# Side-chain changes in a minibinder for D-ribose pyranase

The target is D-ribose pyranase from Bacillota.

Target sequence: MKKTKLINSEISYEISKIGHTQMLCISDSGFPVPRTTRKIDIALTNKIPTFLQGLDSVLEELCVEKVILAEEIKSRSPELLEKILERFDNIPVEYISHNDFKKLSGDCEAIIRTGEIISFANIILVAGVTF

Starting binder sequence: GNRREIRLIRRALRDAAKENARGLRKVKRDLREVARILDPKYREVRELISFINANADLLLVVYENGGKKFSREKIDRIHRRIRRSLRRIIRILQ

Co-folded model of the target and the binder:
């Protein structure tokens, strides 16, 4: 059995393939996943799994060197933003418009769609190196 | 070396200790100047500046809304996070 809390096979597969600077997105339930991007749809129903549950599962195994968030999260979901920032220690945070975020998400290796319903609960993780 | 950068970060640390919106705006101003003059080799310092700015932006939103969304304990924790990262910049530049 897998040793870590990340047991999802599709997420595990994508993380095992990700190279330096490639990107993985975790999204809320309403995020418009581009047709050209792999969607890993883990949403069960409203709120389940939460965005933070998806994020914490990925952070079990993904080395992250930068995070990208929509600017709108600052005013619209400051409580979620605090919980996101709490999970990263001295990792650069870039804010872009939600429209630019949607465009950039098309360059991700995959988009993990959660059941989250909090506004602007979307993050792009830029992969770092372990060495 | 880094004498001006260190003076700016020490000033930013004093302003961060005020734990108010005006102090945070001054921190961001000083960090912009550090980022402008900093030798490009200091990638870790640039990463710390980005992290501090993200946390300062969050607190500025909270203060603009009268602080109603966050407990005092959460606000204090975010302020401590900012000061800790500012102190780490000093250690790197010394």
């Amino acid at each position: 059995m897998k040793k870590t809390k990340l047991i999802n096979s599709e997420i595990s597969y994508e993380i095992s393939k990700i190279g330096h600077t490639q990107m993985l997105c975790i999204s809320d339930s309403g995020f418009p996943v581009p047709r050209t991007t792999r969607k890993i749809d883990i949403a069960l129903t409203n709120k389940i799994p939460t965005f933070l549950q998806g994020l914490d599962s990925v952070l079990e195994e993904l080395c992250v060197e930068k995070v990208i968030l929509a600017e709108e999260i600052k005013s619209r979901s400051p409580e979620l933003l605090e919980k996101i920032l709490e999970r990263f220690d001295n990792i650069p945070v870039e804010y872009i418009s939600h429209n630019d975020f949607k465009k950039l998400s098309g360059d991700c290796e995959a988009i993990i769609r959660t059941g989250e319903i909090i506004s602007f609960a979307n993050i792009i993780l830029v992969a770092g190196v372990t060495f | 070396g880094n004498r001006r950068e260190i003076r700016l970060i020490r000033r930013a640390l004093r302003d961060a200790a005020k734990e108010n919106a005006r102090g945070l705006r001054k921190v961001k101003r000083d960090l912009r100047e550090v980022a402008r003059i900093l030798d490009p080799k200091y990638r870790e310092v640039r990463e710390l500046i980005s992290f501090i700015n993200a946390n300062a932006d969050l607190l500025l939103v909270v203060y603009e809304n009268g602080g109603k969304k966050f407990s005092r304990e959460k606000i204090d924790r975010i302020h401590r996070r900012i000061r800790r990262s500012l102190r780490r910049i000093i250690r790197i530049l010394q």

Every complex described here is a computer model, so each binding outcome is a prediction rather than a measurement.

## E47Q and F70V

The binder changes E47Q and F70V come out behind the starting sequence in the prediction. Originally, E47 in helix 3 rests on target P92, while the loop residue F70 covers target P78, E79 and E82. Valine may be too short for that patch, but the design has no reliable placement, and either change could be responsible. The start remains the parent sequence.

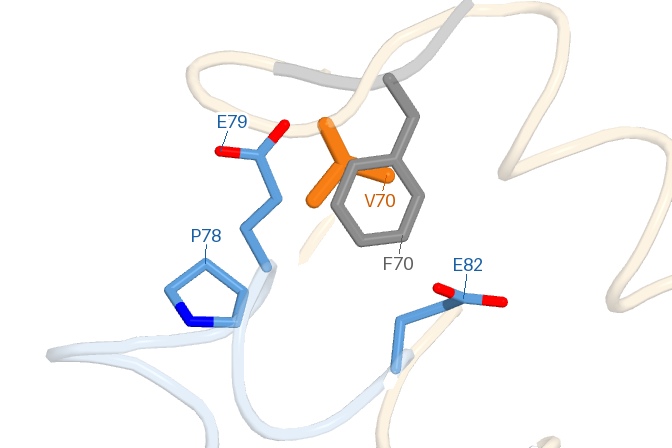
F70V beside target P78, E79 and E82, with the old side chain gray, the new one orange and target residues blue. The close-ups each come from a single predicted structure, whose polar contacts are dashed; the text counts only contacts that most of the models share.

## F51I, R81N and R84D

Computed binding drops sharply with F51I, R81N and R84D. In the parent sequence, F51 lies against target F88, D89 and N90, while R81 and R84 in helix 4 form salt bridges to target E82 and D89, respectively. The new arrangement is uncertain, but removing a ring and positive charges, and placing an acid near target D89, could all contribute.

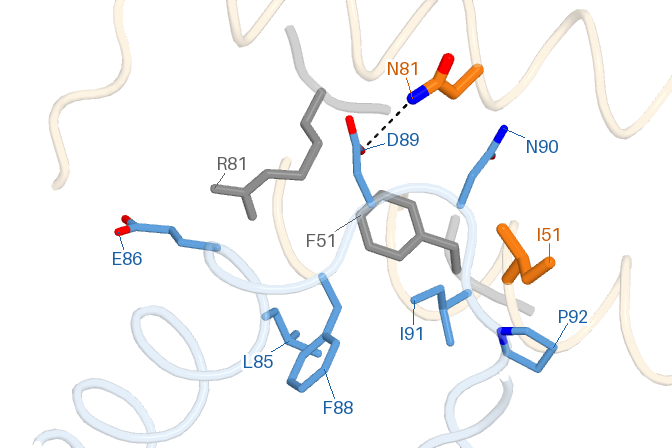
F51I and R81N with target L85, E86 and the loop from F88 to P92.

## A54G and R77K

With A54G and R77K, the design is predicted to bind much more weakly. A54 in helix 3 sits against target L85, V93 and Y95, and R77 in helix 4 pairs with target E82 and E86. Glycine may sacrifice packing and helix stability, while lysine keeps the charge with less reach. No dependable complex emerges to test either idea.

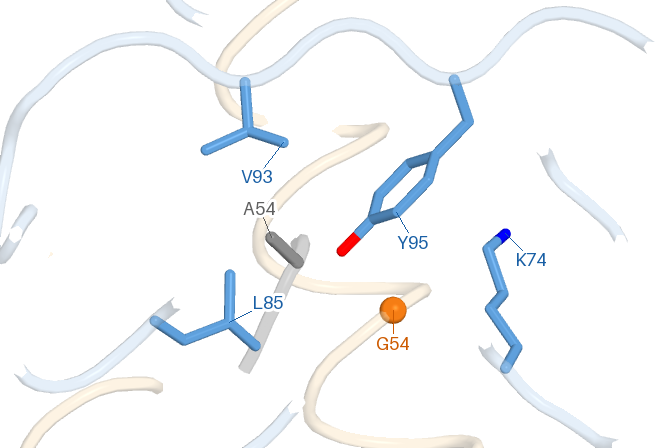
A54G among target L85, V93 and Y95.

## R81M

On its own, R81M falls far behind in the prediction. Methionine is long but neutral, so it cannot reproduce the salt bridge to target E82. Although the new contacts are unresolved, this suggests that the charged end of arginine matters here.

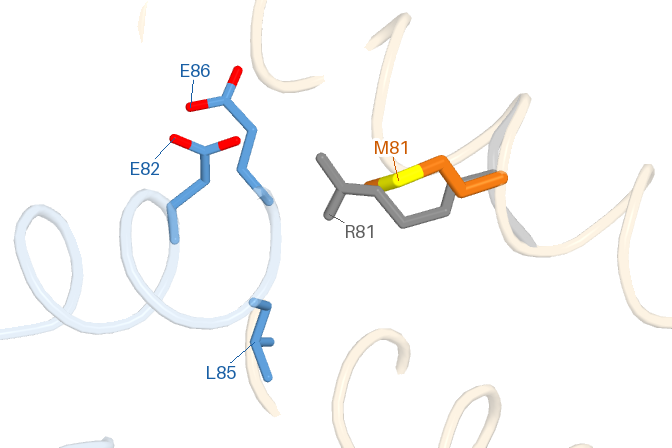
R81M overlaid on the parent sequence's pose, near target E82, L85 and E86.

## F70L

F70L raises computed binding greatly. Leucine keeps the loop against target P78 and E79 but gives up the ring's contact with target E82. Elsewhere, the binder's A54 backbone gains a hydrogen bond to target Y95, V61 meets target S75, and K69 bonds to that serine's backbone. A54 leaves target L85, and D57 loses its salt bridge to target K74.

The smaller side chain may let the binder settle into a better overall fit. This design becomes the parent sequence.

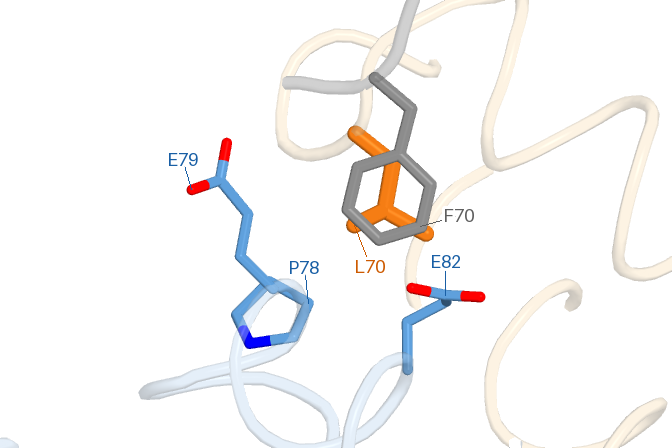
F70L next to target P78, E79 and E82.

## L58I and I78M

Together, L58I and I78M are predicted to weaken binding substantially. L58 in helix 3 nestles among target P78, L81 and E82, and I78 in helix 4 also touches that glutamate. Earlier branching at 58 or extra length at 78 might spoil the fit, though the binder cannot be positioned with confidence.

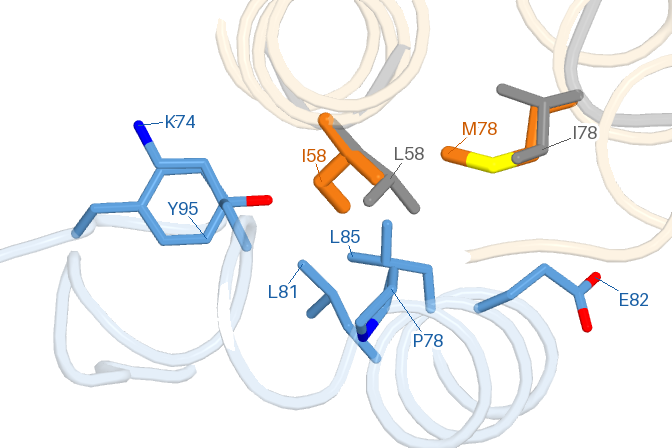
L58I and I78M superimposed on the parent sequence's pose, with target P78, L81 and E82.

## E47V

The E47V design comes out far behind in the prediction. Valine retains contact with target P92 and adds target N90 and I91, but binder L48 loses target N90, and binder F51 loses both. Valine's new packing thus appears to come at its neighbors' expense.

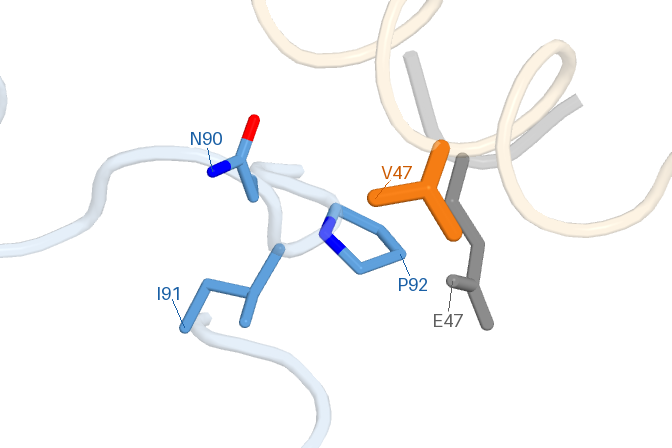
E47V facing target N90, I91 and P92.

## I78V

Computed binding goes up with I78V. Valine still touches target E82, while binder L58 now reaches target L85, K74 packs against target E79, and the S71 backbone hydrogen-bonds to that same glutamate. L70 loses target P78. Trimming the side chain plausibly allows a closer approach, and I78V joins F70L in the parent sequence.

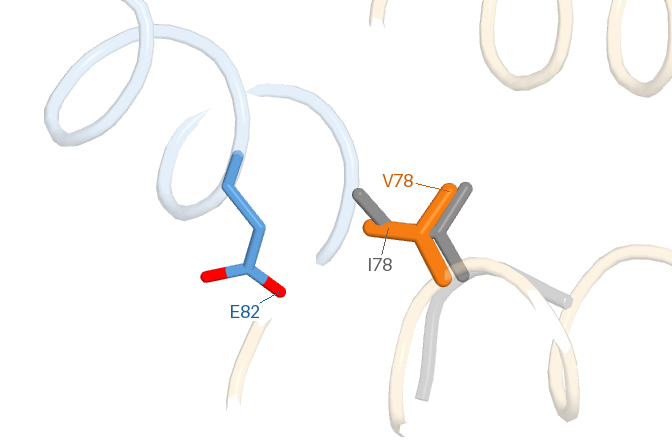
I78V against target E82.

## F51V, R84H and R88T

Much weaker binding is predicted for F51V, R84H and R88T. In the parent sequence, F51 spans the target loop from F88 to I91, R84 pairs with target D89, and R88 only grazes target N90. The new model is inconclusive, but valine probably covers less of the loop, and mostly neutral histidine is a poor salt-bridge partner.

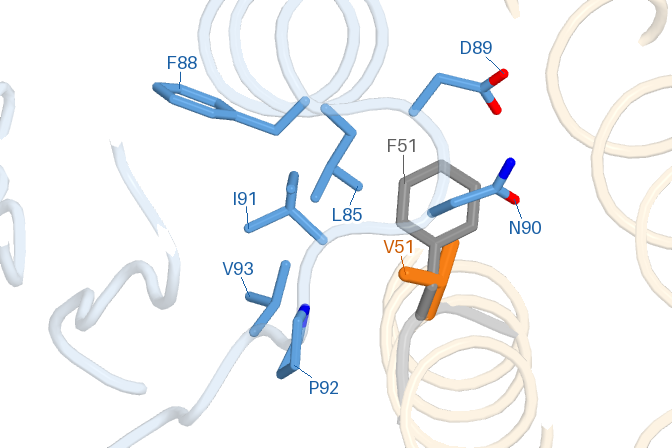
F51V placed on the parent sequence's pose, beside target L85 and F88 through V93.

## K69G and K74M

The design carrying K69G and K74M is predicted to bind more tightly. Glycine gives up the loop's hydrogen bond to target S75 and hardly meets the target. In helix 4, methionine keeps lysine's packing against target E79 and E82, losing a salt bridge to the former but also removing a positive charge near target K83.

Binder L70 regains target P78, while F51, L58 and S71 lose their contacts with target D89, L85 and E79, respectively. Reduced repulsion or a more flexible loop may outweigh these losses. Both changes enter the parent sequence.

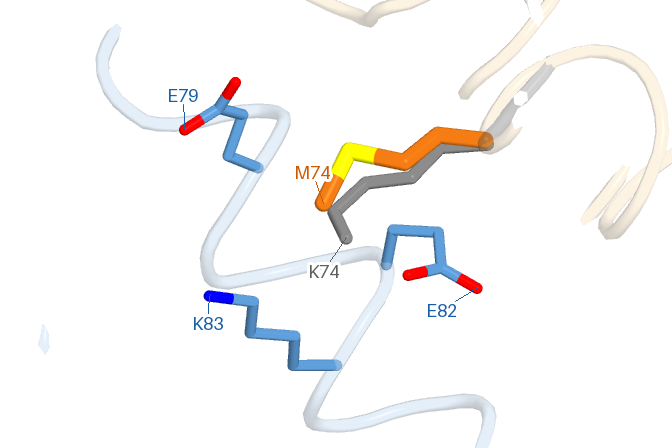
Binder K74M near target E79, E82 and K83.

## L58M

L58M lowers computed binding. Methionine keeps target L81 and E82 but trades target P78 for L85, and binder M74 loses target E82. Leucine's compact, forked shape seems to suit this helical surface better.

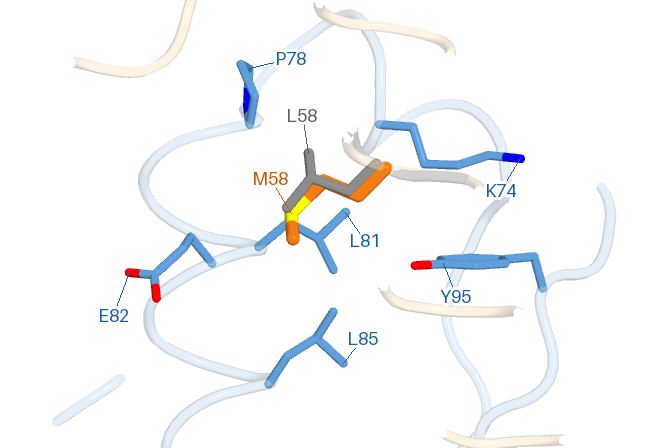
L58M with target P78, L81, E82 and L85.

## M74A

M74A leaves predicted binding about the same. Alanine still touches target E82 but no longer reaches target E79, suggesting that methionine's extra packing adds little. The parent sequence keeps M74.

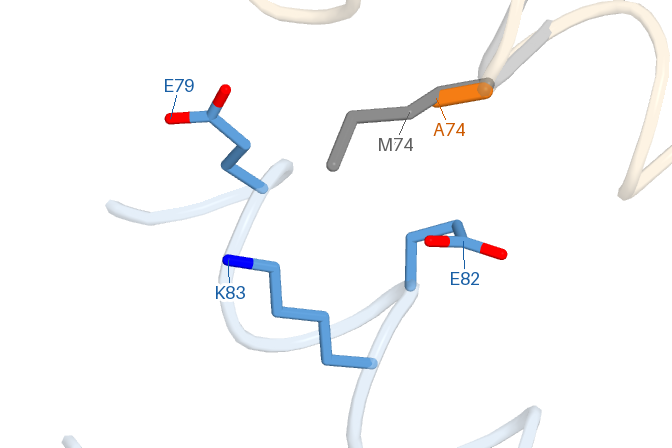
M74A opposite target E79, E82 and K83.

## L48I, F51Y and M74S

The combination of L48I, F51Y and M74S comes out ahead in the prediction. I48 touches target N90, as leucine does. Y51 preserves the ring's loop contacts, adds target L85 and D89, and hydrogen-bonds to the backbone of target L85. S74 exchanges packing for a hydrogen bond to target E79.

The binder's S71 backbone also bonds to target E79 again, and R81 and R84 gain salt bridges to target E86 and D89, respectively. Tyrosine's hydroxyl is an attractive explanation, but its effect is not isolated. All three changes pass into the parent sequence.

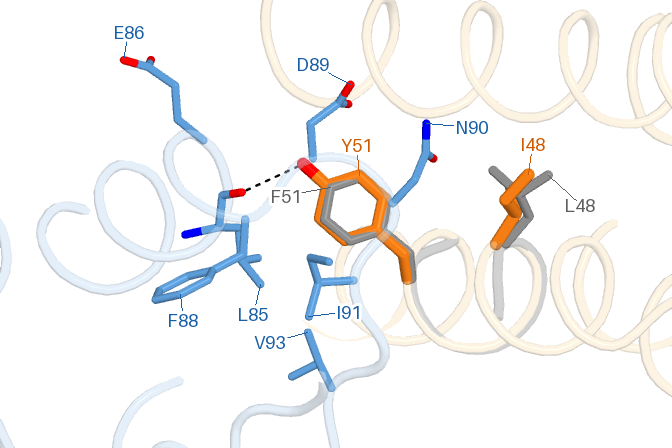
F51Y and L48I alongside target L85 and F88 through I91.

## L58W, G69F and R88N

Computed binding falls steeply with L58W, G69F and R88N. Tryptophan keeps leucine's partners and adds a hydrogen bond to the backbone of target P78, while binder positions 69 and 88 remain marginal contacts. However, S71 and S74 lose their hydrogen bonds to target E79, perhaps because added bulk displaces the binder's loop.

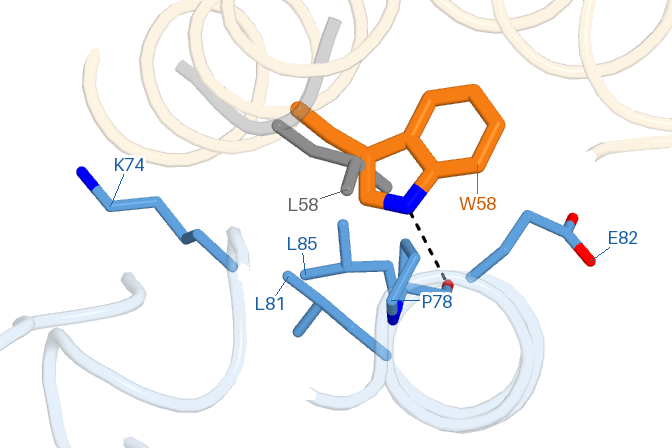
L58W amid target P78, L81, E82 and L85.

## A54I, R77N and R81N

A54I, R77N and R81N put the design far behind in the prediction. In the parent sequence, A54 fits against target V93 and Y95, and both arginines pair with target E82 and E86. Isoleucine may crowd the first site, and short, neutral asparagines cannot replace the salt bridges. The modeled geometry is too uncertain to say more.

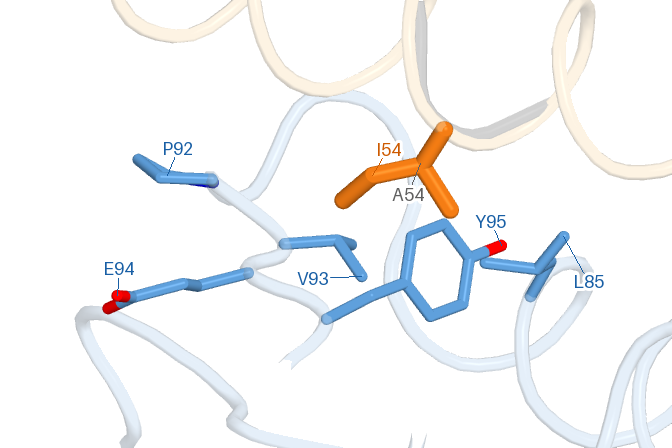
A54I mapped onto the parent sequence's pose, near target L85, V93 and Y95.

## I48E, A54T and S71M

With I48E, A54T and S71M, binding is expected to be far weaker. The replaced residues contact target N90, target V93 and Y95, and target E79, respectively, and no clear binding arrangement is found for the new design. Glutamate might be unwelcome near the target's acidic D89, and branched threonine might fit alanine's space poorly. The S71 bond uses the backbone, so methionine's effect is hard to judge.

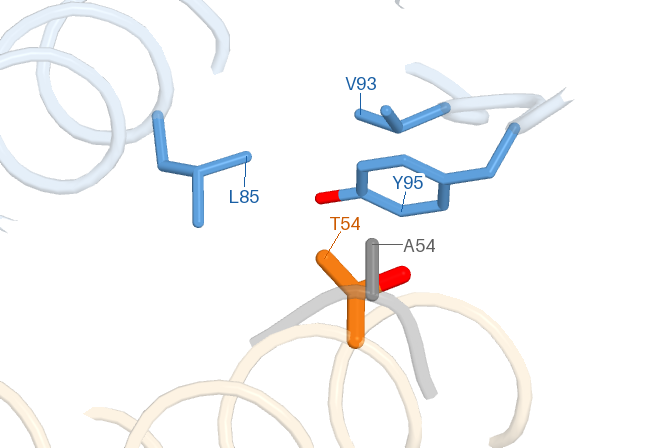
A54T beside target L85, V93 and Y95.

## A54L and R77K

A large loss in computed binding follows A54L and R77K. Lysine maintains the salt bridges to target E82 and E86, and leucine adds target L85 to alanine's packing partners. Yet binder E47 and S50 lose their packing against target P92, and I48 leaves target N90. The larger residue at 54 may lever helix 3 off the target loop, although R77K could share the responsibility.

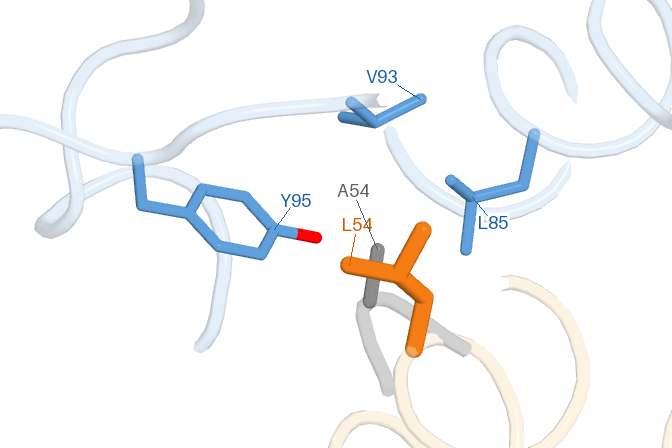
A54L against target L85, V93 and Y95.

## I48T, A56V and S74Q

The prediction for I48T, A56V and S74Q is roughly level with the parent sequence, which is retained. T48 only brushes target N90, which binder R88 now contacts, and position 56 has no consistent partner. Q74 packs against and hydrogen-bonds to target E79 and E82, while S71 loses its bond to target E79. These gains and losses may cancel.

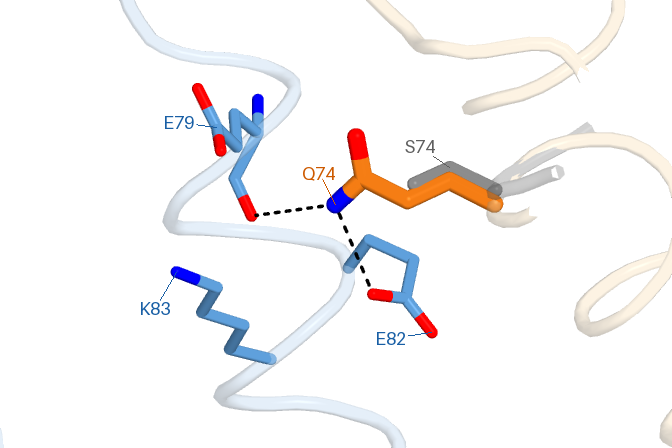
S74Q with target E79, E82 and K83.

## R3K, L60I and S74A

Computed binding is essentially unchanged by R3K, L60I and S74A. Binder positions 3 and 60, in helices 1 and 3, make no lasting contact before or after. Alanine touches target E82, while the hydrogen bonds from positions 71 and 74 to target E79 disappear. Those bonds therefore seem dispensable, and their loss alone is unlikely to explain the L58W design. The parent sequence stands.

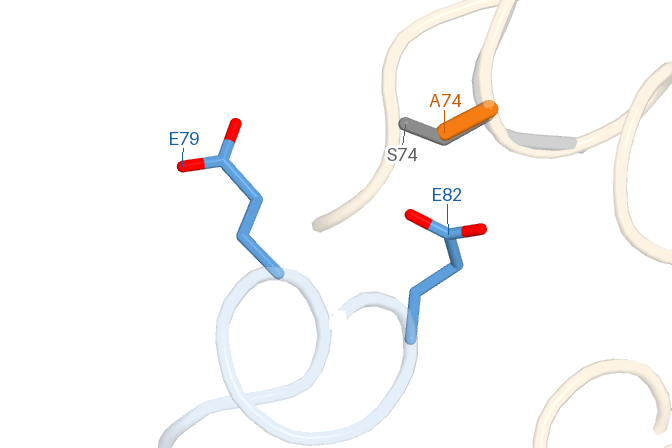
S74A near target E79 and E82.

## The design with L48I, F51Y, K69G, F70L, K74S and I78V

The best design of the series carries these six changes and is predicted to bind much more tightly than the start.

Final binder sequence: GNRREIRLIRRALRDAAKENARGLRKVKRDLREVARILDPKYREVREIISYINANADLLLVVYENGGKGLSRESIDRVHRRIRRSLRRIIRILQ

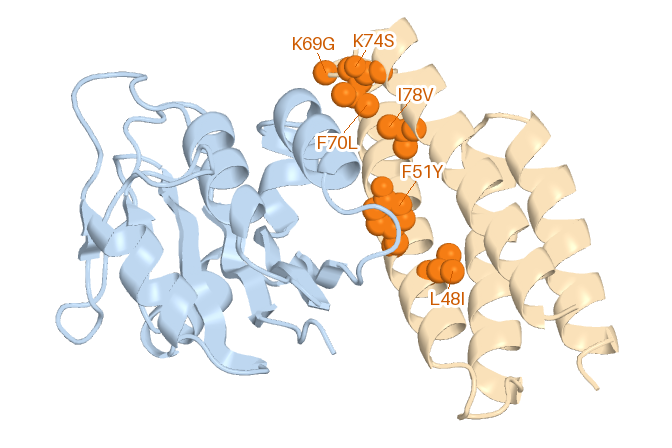
The final complex, with the target pale blue, the binder pale orange and side chains that differ from the start as orange spheres.

## What this target wants from a binder

The predictions favor close packing along binder helix 3: an aromatic ring at 51, tyrosine in the best design, over target L85 and the F88 to I91 loop; alanine at 54 against target V93 and Y95; and leucine at 58 among target P78, L81 and E82. Nearby, modest size is preferred, with leucine ahead of phenylalanine at binder position 70 and valine ahead of isoleucine at 78.

On helix 4, the predictions favor arginines at 77, 81 and 84 facing target E82, E86 and D89, with the most direct evidence at 81. Binder position 74 accepts several neutral side chains.

The single changes to avoid are E47V, L58M and R81M. Designs that replace A54 or remove the ring at 51 also fall far behind in the prediction, though always alongside other changes. Extra bulk at one position appears to offer little if it pulls neighboring residues off the target.